Shaping a nanobody against a bacterial GDP-mannose pyrophosphatase

The target, GDP-mannose pyrophosphatase: MNKAIVNHTALIRKGRVFDFYAENVTLPNGVTMDMEVIRHPGAAAIVAVLDDGRILLLKQYRHAVGGFIWEIPAGTLDPGEDVDTCAARELTEETGYTAGQIEKLAEILPLPAYSDERIYLYLATGLSLAEQNLDEDELLFVHPVALSDALGMVADGTIQDAKTIAGLHLAAARLVKPENVQR

The starting nanobody: DVQLVESGGGLVQPGGSLRLSCAYSGSNIRFLWVDWYRQAPGKERELVAGIQKQPYLPADSTNYADSVKGRFTISRDSAKNTVYLQMNSLKPEDTAVYYCNAILSSDGKVGEYWGQGTQVTVSS

The two are predicted to dock like this:
Amino acid sequence: MNKAIVNHTALIRKGRVFDFYAENVTLPNGVTMDMEVIRHPGAAAIVAVLDDGRILLLKQYRHAVGGFIWEIPAGTLDPGEDVDTCAARELTEETGYTAGQIEKLAEILPLPAYSDERIYLYLATGLSLAEQNLDEDELLFVHPVALSDALGMVADGTIQDAKTIAGLHLAAARLVKPENVQR
Amino acid sequence: DVQLVESGGGLVQPGGSLRLSCAYSGSNIRFLWVDWYRQAPGKERELVAGIQKQPYLPADSTNYADSVKGRFTISRDSAKNTVYLQMNSLKPEDTAVYYCNAILSSDGKVGEYWGQGTQVTVSS
């Protein structure tokens, strides 16, 4: 498979979380152009399910969209951090719960048009209460919601965050037992 | 300093109506988000309805649990710092303690608050 040739890369800004570049590229069809690219370390996001079937959602403040939105717990990988470790750590730090089991649901590319960010989606079960430990700049509140209600909130546009939409639907599919099993 | 006071609960017959109020107060208080939750005896607390300030738009965003859509209406009176839940066509399964949950800014500091709850009983 032919890839674009990167003729020149310029760092425009080294951000707190991601780096922003301008790259002159020659695409596989021969077109040469400048492209803006975000290089991101990646993130883990967790659908955490309580024993009663409710999931841990957050009302999380996001400056980029100007307010609080519904999200599943998520956070950026630290340098050299294993993704499974990141998922467990972020779940506990943001919600105060530890998981007995964590399993990978998927990897998603939330913004491939201009970012290489990859989000690793996890399902967490067997939750036990521990201690929340939020950073000073994190503004979020934990709200358990029944999974069926959360899916309804996606359908009516109340939940708009892409990783949350993907995670909730993948988790619902994983939790559905063979057709002869009732909830 | 910040306080939430729910009111408007009571006993009502099936098919009846009630209007719950969630009044918030505090120093330089600003509305950001209010949800109504309810909890029936022996059950987990569940989300009923929410109203959220939309950035850069004048109208608030509202949402409802499927079990109450078409019967309940959430609204806000900014002059009175109060959020209302109008509950129509009440059913026995609506019997619960109703709690107001608010995200508010007081003197520029954002926090989350819960009210004490108001009992709604739907019974013959």

The site spanned target strands carrying Lys59, Phe68, Trp70, Phe141 and His143, and neighbouring helices. Residues were numbered sequentially along each chain, without an antibody scheme. Every structure and outcome here was a prediction, and none came from measurement. Each step modified the baseline, meaning the best design so far.

The first step put glutamate in place of binder Asp35, valine in place of Ile103 and proline in place of Glu112. Predicted binding was far weaker. Asp35, in CDR1, had formed a salt bridge with target Lys59. In CDR3, Ile103 had packed against target Lys59, Phe68 and Phe141, and Glu112 had hydrogen-bonded to target His143. The variant had no reliable placement, so its contacts were unknown.

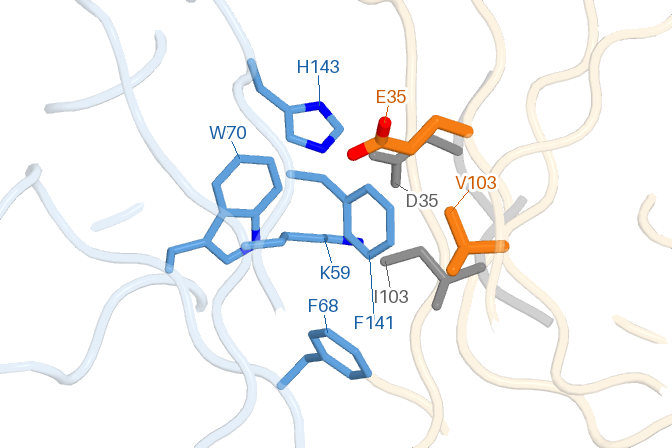
Binder positions 103 and 35 changed to valine and glutamate, with old side chains gray, new ones orange, and target residues including Lys59, Phe68 and Phe141 blue. Each close-up shows one of several predicted models, with close polar atoms joined by dashes; the text follows the consensus of the predictions, so the two can differ.

Next came phenylalanine in place of binder Asp35 and leucine in place of both Asn101 and Glu112. This was a far poorer predicted binder, with no dependable pose. Asn101, in CDR3, had hydrogen-bonded to target Lys59. Hydrophobic replacements could offer neither that lysine nor target His143 a polar partner, a likely cost.

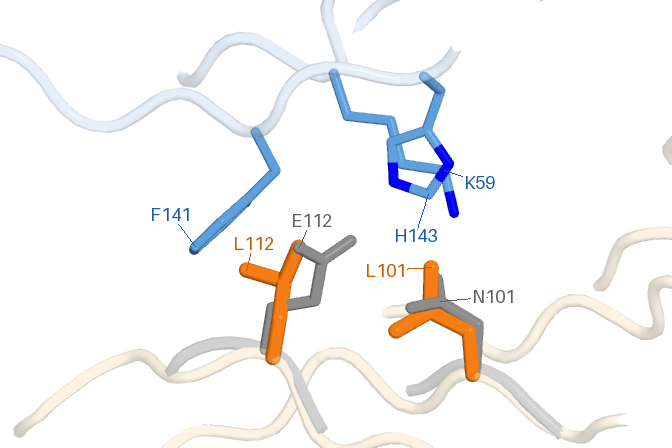
Leucines at binder positions 101 and 112, with target Lys59, Phe141 and His143.

With glutamate in place of binder Asp35, lysine in place of Tyr56 and valine in place of Glu112, the modelled interaction got much weaker, and its geometry was uncertain. Tyr56, in CDR2, had only grazed target Gly66. Glutamate preserved the charge facing target Lys59 but lengthened the side chain, while valine could not reproduce the hydrogen bond to target His143.

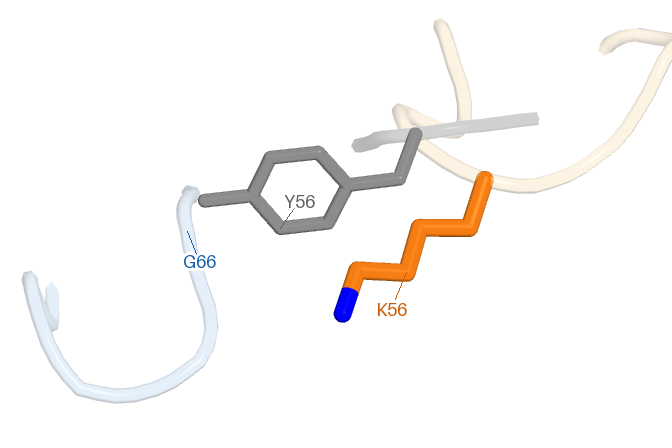
Lysine in place of binder Tyr56, with target Gly66.

Isoleucine in place of binder Asp35, serine in place of Asn101 and tryptophan in place of Glu112 proved far inferior by the score. No convincing complex emerged. Target Lys59 may have missed its countercharge and the reach of asparagine, or tryptophan may have crowded target Phe141 and His143.

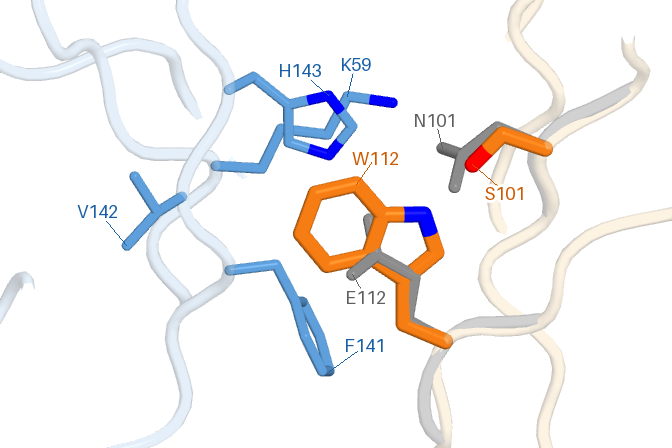
Tryptophan at binder position 112 and serine at 101, with target Lys59, Phe141 and His143.

The fifth step combined methionine in place of binder Leu32, alanine in place of Asp35, threonine in place of Ile103 and aspartate in place of Val110. Predicted binding was much weaker, with the pose unresolved. Leu32, in CDR1, had brushed target Phe68, and Val110, in CDR3, had rested on target Phe68 and Leu139. Besides removing the salt-bridging acid, the changes put polar groups where a hydrophobic patch probably suited them poorly.

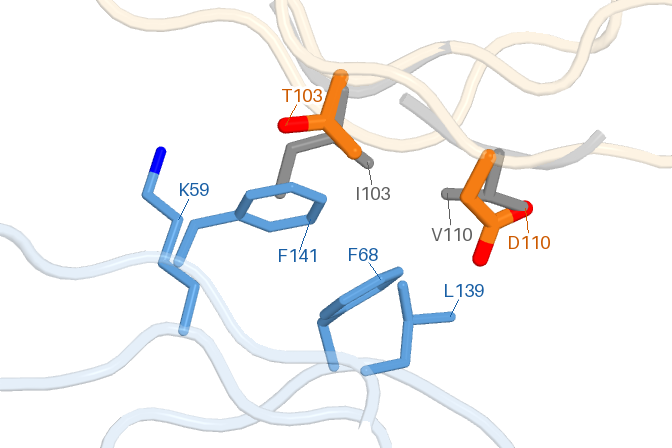
Threonine at binder position 103 and aspartate at 110, with target Phe68, Leu139 and Phe141.

Leucine in place of binder Ile103 and aspartate in place of Glu112 made a far poorer predicted binder, which could not be placed with confidence. Hydrophobicity and charge were conserved, suggesting that shape mattered: the branching against target Phe68 and Phe141, the reach to target His143, or both.

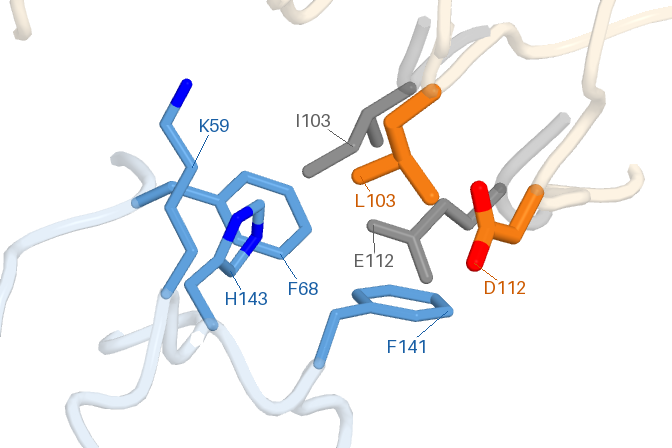
Leucine at binder position 103 and aspartate at 112, with target Phe68, Phe141 and His143.

The binder then received glutamate in place of Gln52, valine in place of Ile103, arginine in place of Val110 and glutamine in place of Gly111. The modelled interaction got far weaker, leaving no trustworthy pose. Gln52 in CDR2 and Gly111 in CDR3 had lightly touched target Phe68 and Phe141, respectively. Shrinking position 103 and charging 110 may have spoiled the hydrophobic packing.

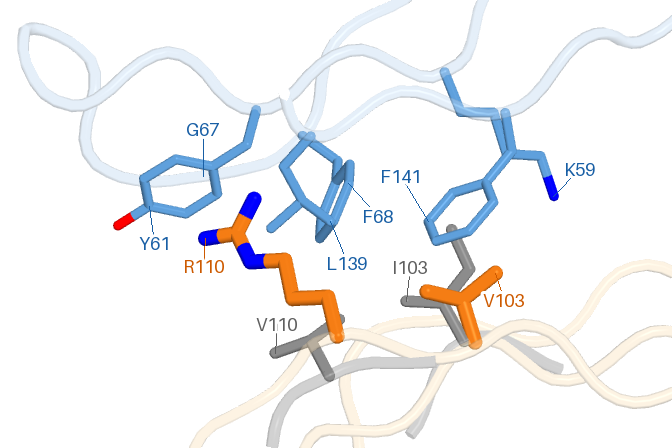
Valine at binder position 103 and arginine at 110, with target Phe68, Leu139 and Phe141.

A design with phenylalanine in place of binder Pro55 and leucine in place of Glu112 was far inferior by the score. Its placement was unclear. Pro55, in CDR2, had lain against target Gly66, where a large ring might not fit, but losing the polar partner of target His143 was also a plausible cause.

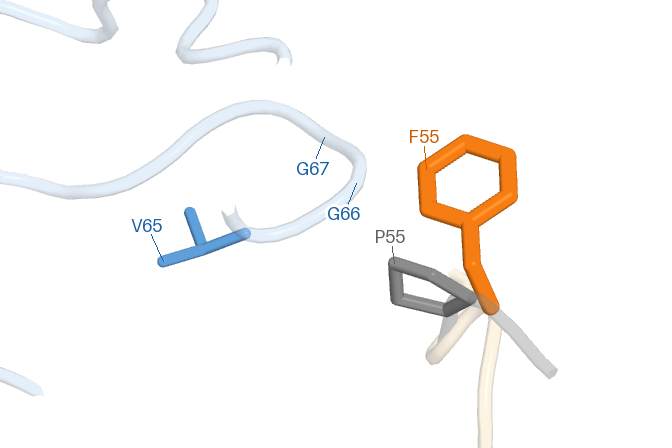
Phenylalanine in place of binder Pro55, with target Val65, Gly66 and Gly67.

The ninth step tried tyrosine in place of both binder Pro55 and Val110, with methionine in place of Asn101. Predicted binding was far weaker, and no contacts could be trusted. Added bulk near target Gly66 and Leu139, or loss of the asparagine's hydrogen bond to target Lys59, could have been responsible. The starting design remained the baseline.

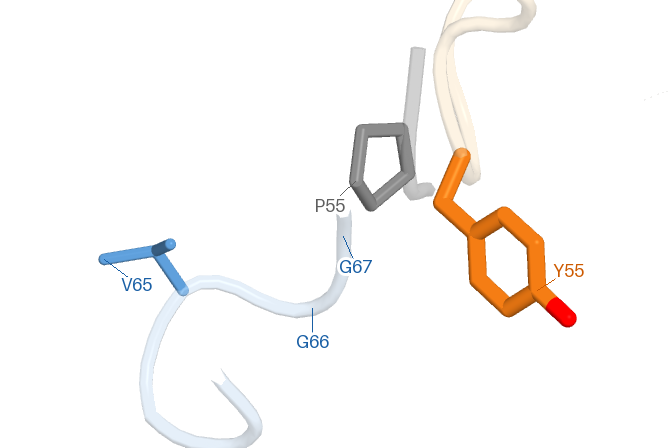
Tyrosine in place of binder Pro55, with target Val65, Gly66 and Gly67.

With leucine in place of binder Trp33 and glutamate in place of Leu57, the modelled interaction got stronger, and both changes entered the baseline. Trp33, in CDR1, had covered target Lys59, Phe68 and Trp70, whereas leucine met only Phe68. The nanobody shifted, settling its Leu32 against target Phe68 and its Gln52 against target Gly67 and Phe68. Its framework gave up packing on target His143 and Arg54, while binder Glu44 moved away from the like-charged target Asp52. Position 57, in CDR2, made no lasting contact in either form, so the smaller residue at 33 plausibly allowed the shift, although it was not tested alone.

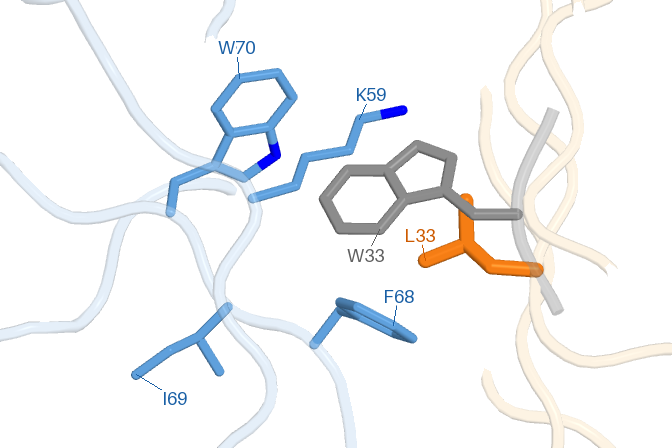
Leucine in place of binder Trp33, with target Lys59, Phe68 and Trp70.

The binder's CDR2 next took serine in place of Lys53, leucine in place of Gln54 and aspartate in place of Pro55. This was a better predicted binder and became the baseline. Asp55 kept proline's packing on target Gly66, hydrogen-bonded to target Tyr61, and made a backbone-to-backbone hydrogen bond with Gly66. Unlike proline, aspartate has a backbone NH to donate and a polar side chain, which probably helped. Binder Ser53 and Leu54 only skimmed that stretch, though their share could not be separated.

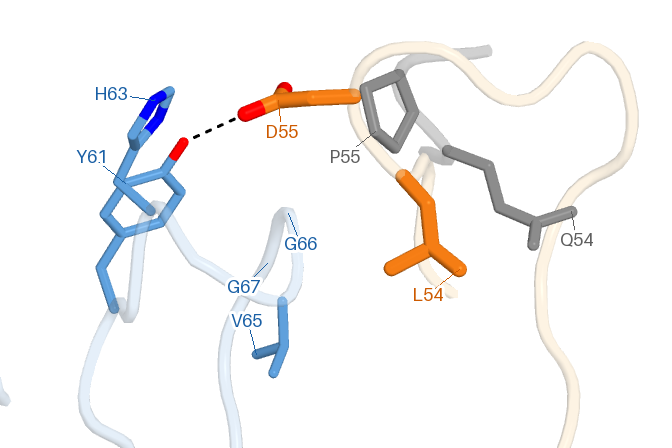
Aspartate at binder position 55 and leucine at 54, with target Tyr61, Val65 and Gly66.

The twelfth step put serine in place of binder Arg30, tryptophan in place of Leu33, lysine in place of Ser53 and arginine in place of Leu54. Predicted binding was weaker, so the baseline stood. Position 30, in CDR1, stayed without steady contact. Trp33 spread across target Lys59, Phe68, Ile69 and Trp70, and binder Arg54 hydrogen-bonded to target Gln160. However, binder Leu32 left target Phe68, and hydrogen bonds disappeared between binder Gln52 and that residue's backbone and between binder Asp55 and target Tyr61. These losses apparently outweighed the gains.

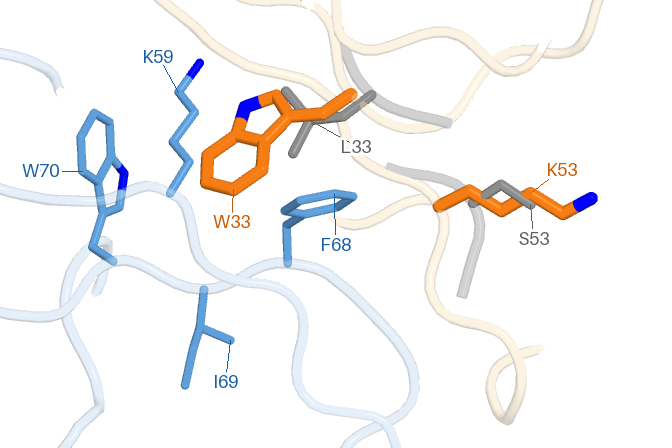
Tryptophan at binder position 33 and lysine at 53, with target Lys59, Phe68 and Trp70.

Tryptophan in place of binder Leu33, asparagine in place of Leu54 and lysine in place of Glu57 left predicted binding about the same, and the baseline was kept. Tryptophan again packed broadly, and Asn54 hydrogen-bonded to the backbone of target Val65. Binder Gln52, Asp55 and Asn63 lost their hydrogen bonds to target Phe68, Tyr61 and Thr158, respectively, so gains and losses seemed to cancel.

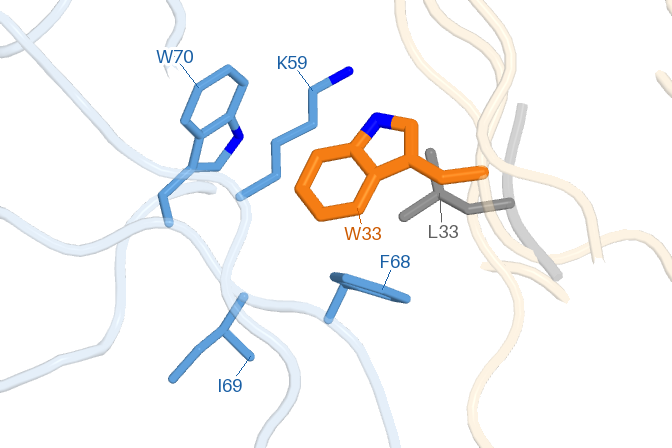
Tryptophan in place of binder Leu33, with target Lys59, Phe68, Ile69 and Trp70.

Another step combined glutamate in place of binder Leu32, tryptophan in place of Leu33, lysine in place of Ser53 and alanine in place of Val110. It was inferior by the score and was dropped. Glu32 still lay on target Phe68, setting a charge against a nonpolar ring. Ala110 met that ring too, but lacked valine's packing on target Leu139 and Phe141. Binder Asp55 again lost its bond to target Tyr61. Any of these might have outweighed tryptophan's wider contact.

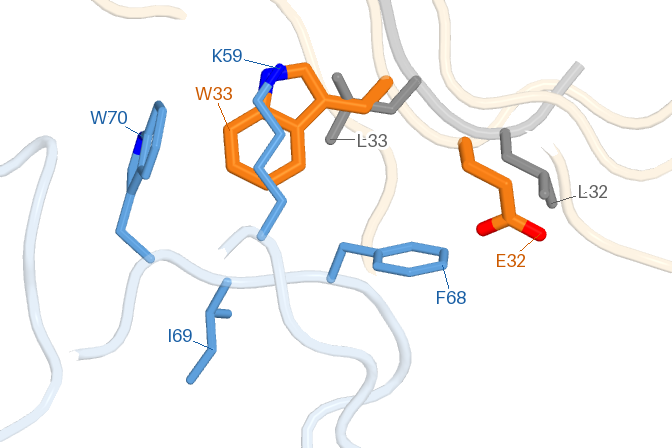
Tryptophan at binder position 33 and glutamate at 32, with target Lys59, Phe68 and Trp70.

In the binder's CDR3, lysine in place of Ser105, alanine in place of Val110 and serine in place of Gly111 made the modelled interaction much weaker, and none was retained. The nanobody moved. Lys105, at a previously unengaged position, formed a salt bridge with target Asp149, and Ser111 hydrogen-bonded to target Asp156. These polar contacts seemingly could not replace valine's lost packing on target Leu139 and Phe141.

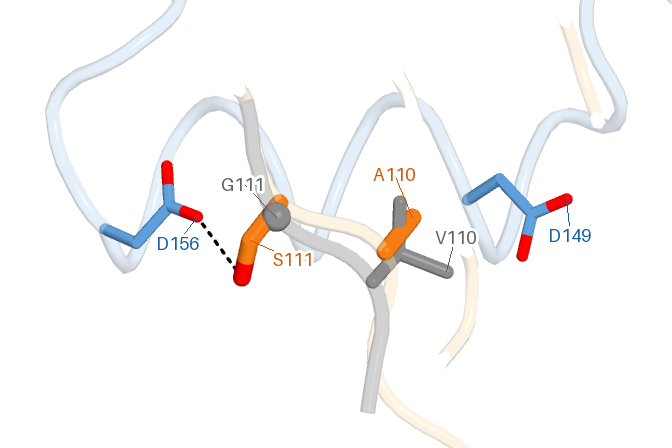
Alanine at binder position 110 and serine at 111, with target Asp149 and Asp156.

Then came phenylalanine in place of binder Leu32, asparagine in place of Leu54, lysine in place of Glu57 and arginine in place of Ser106. The result was superior by the score and became the baseline. Phe32 reached target Tyr61 as well as Phe68, bringing aromatic rings together. Where leucine had made glancing contact, Asn54 hydrogen-bonded to the backbone of target Val65 and lay against Gly66. The binder's framework gained packing on target Thr158 and lost contacts with Asp156. Neither Lys57 nor Arg106, in CDR3, engaged the target steadily, so positions 32 and 54 were the likelier contributors, though neither was isolated.

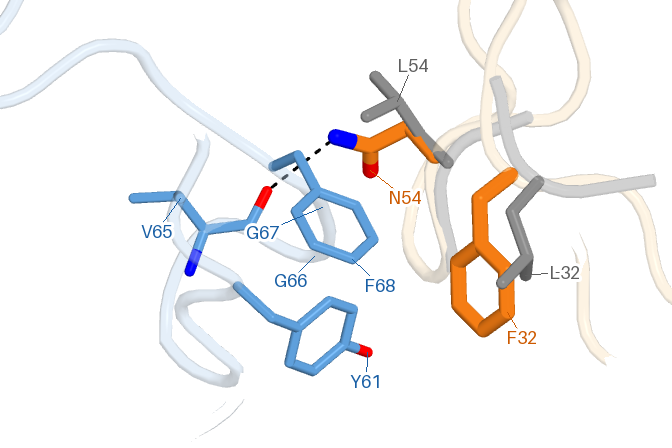
Asparagine at binder position 54 and phenylalanine at 32, with target Tyr61, Val65 and Phe68.

That design was the best overall, a far better predicted binder than the start, with a confidently modelled interface. It differed by carrying Phe32, Leu33, Ser53, Asn54, Asp55, Lys57 and Arg106.

Its sequence: DVQLVESGGGLVQPGGSLRLSCAYSGSNIRFFLVDWYRQAPGKERELVAGIQSNDYKPADSTNYADSVKGRFTISRDSAKNTVYLQMNSLKPEDTAVYYCNAILSRDGKVGEYWGQGTQVTVSS

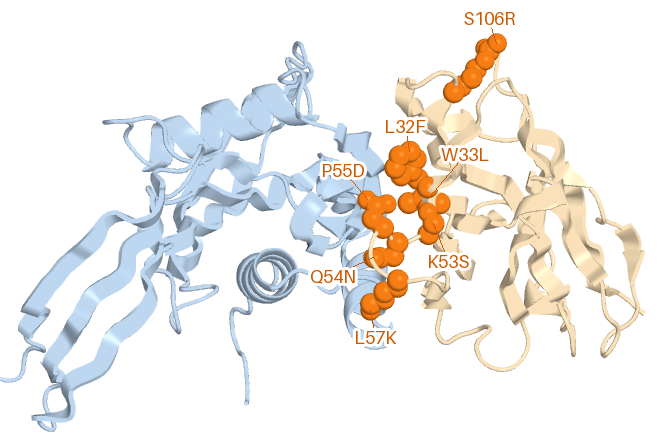
The final complex, with the target pale blue, the binder pale orange and side chains differing from the start as orange spheres.

The predictions favored a binder that met target Lys59 with Asp35 and Asn101, and target His143 with Glu112. They favored hydrophobic cover from binder Phe32, Leu33, Ile103 and Val110 over target Tyr61, Phe68, Leu139 and Phe141. In CDR2 they favored hydrogen bonding, with binder Gln52, Asn54, Asp55 and Tyr56 engaging the target backbone at Phe68, Val65, Gly66 and His63, respectively, and Asp55 also reaching target Tyr61.

They disfavored every combination that altered binder Asp35, Asn101, Ile103, Val110 or Glu112, even conservatively, or put an aromatic ring at 55. Restoring tryptophan at 33 widened its contact but never improved on the baseline, and always coincided with lost CDR2 hydrogen bonds. Because changes came in groups, these preferences for single positions remained inferences.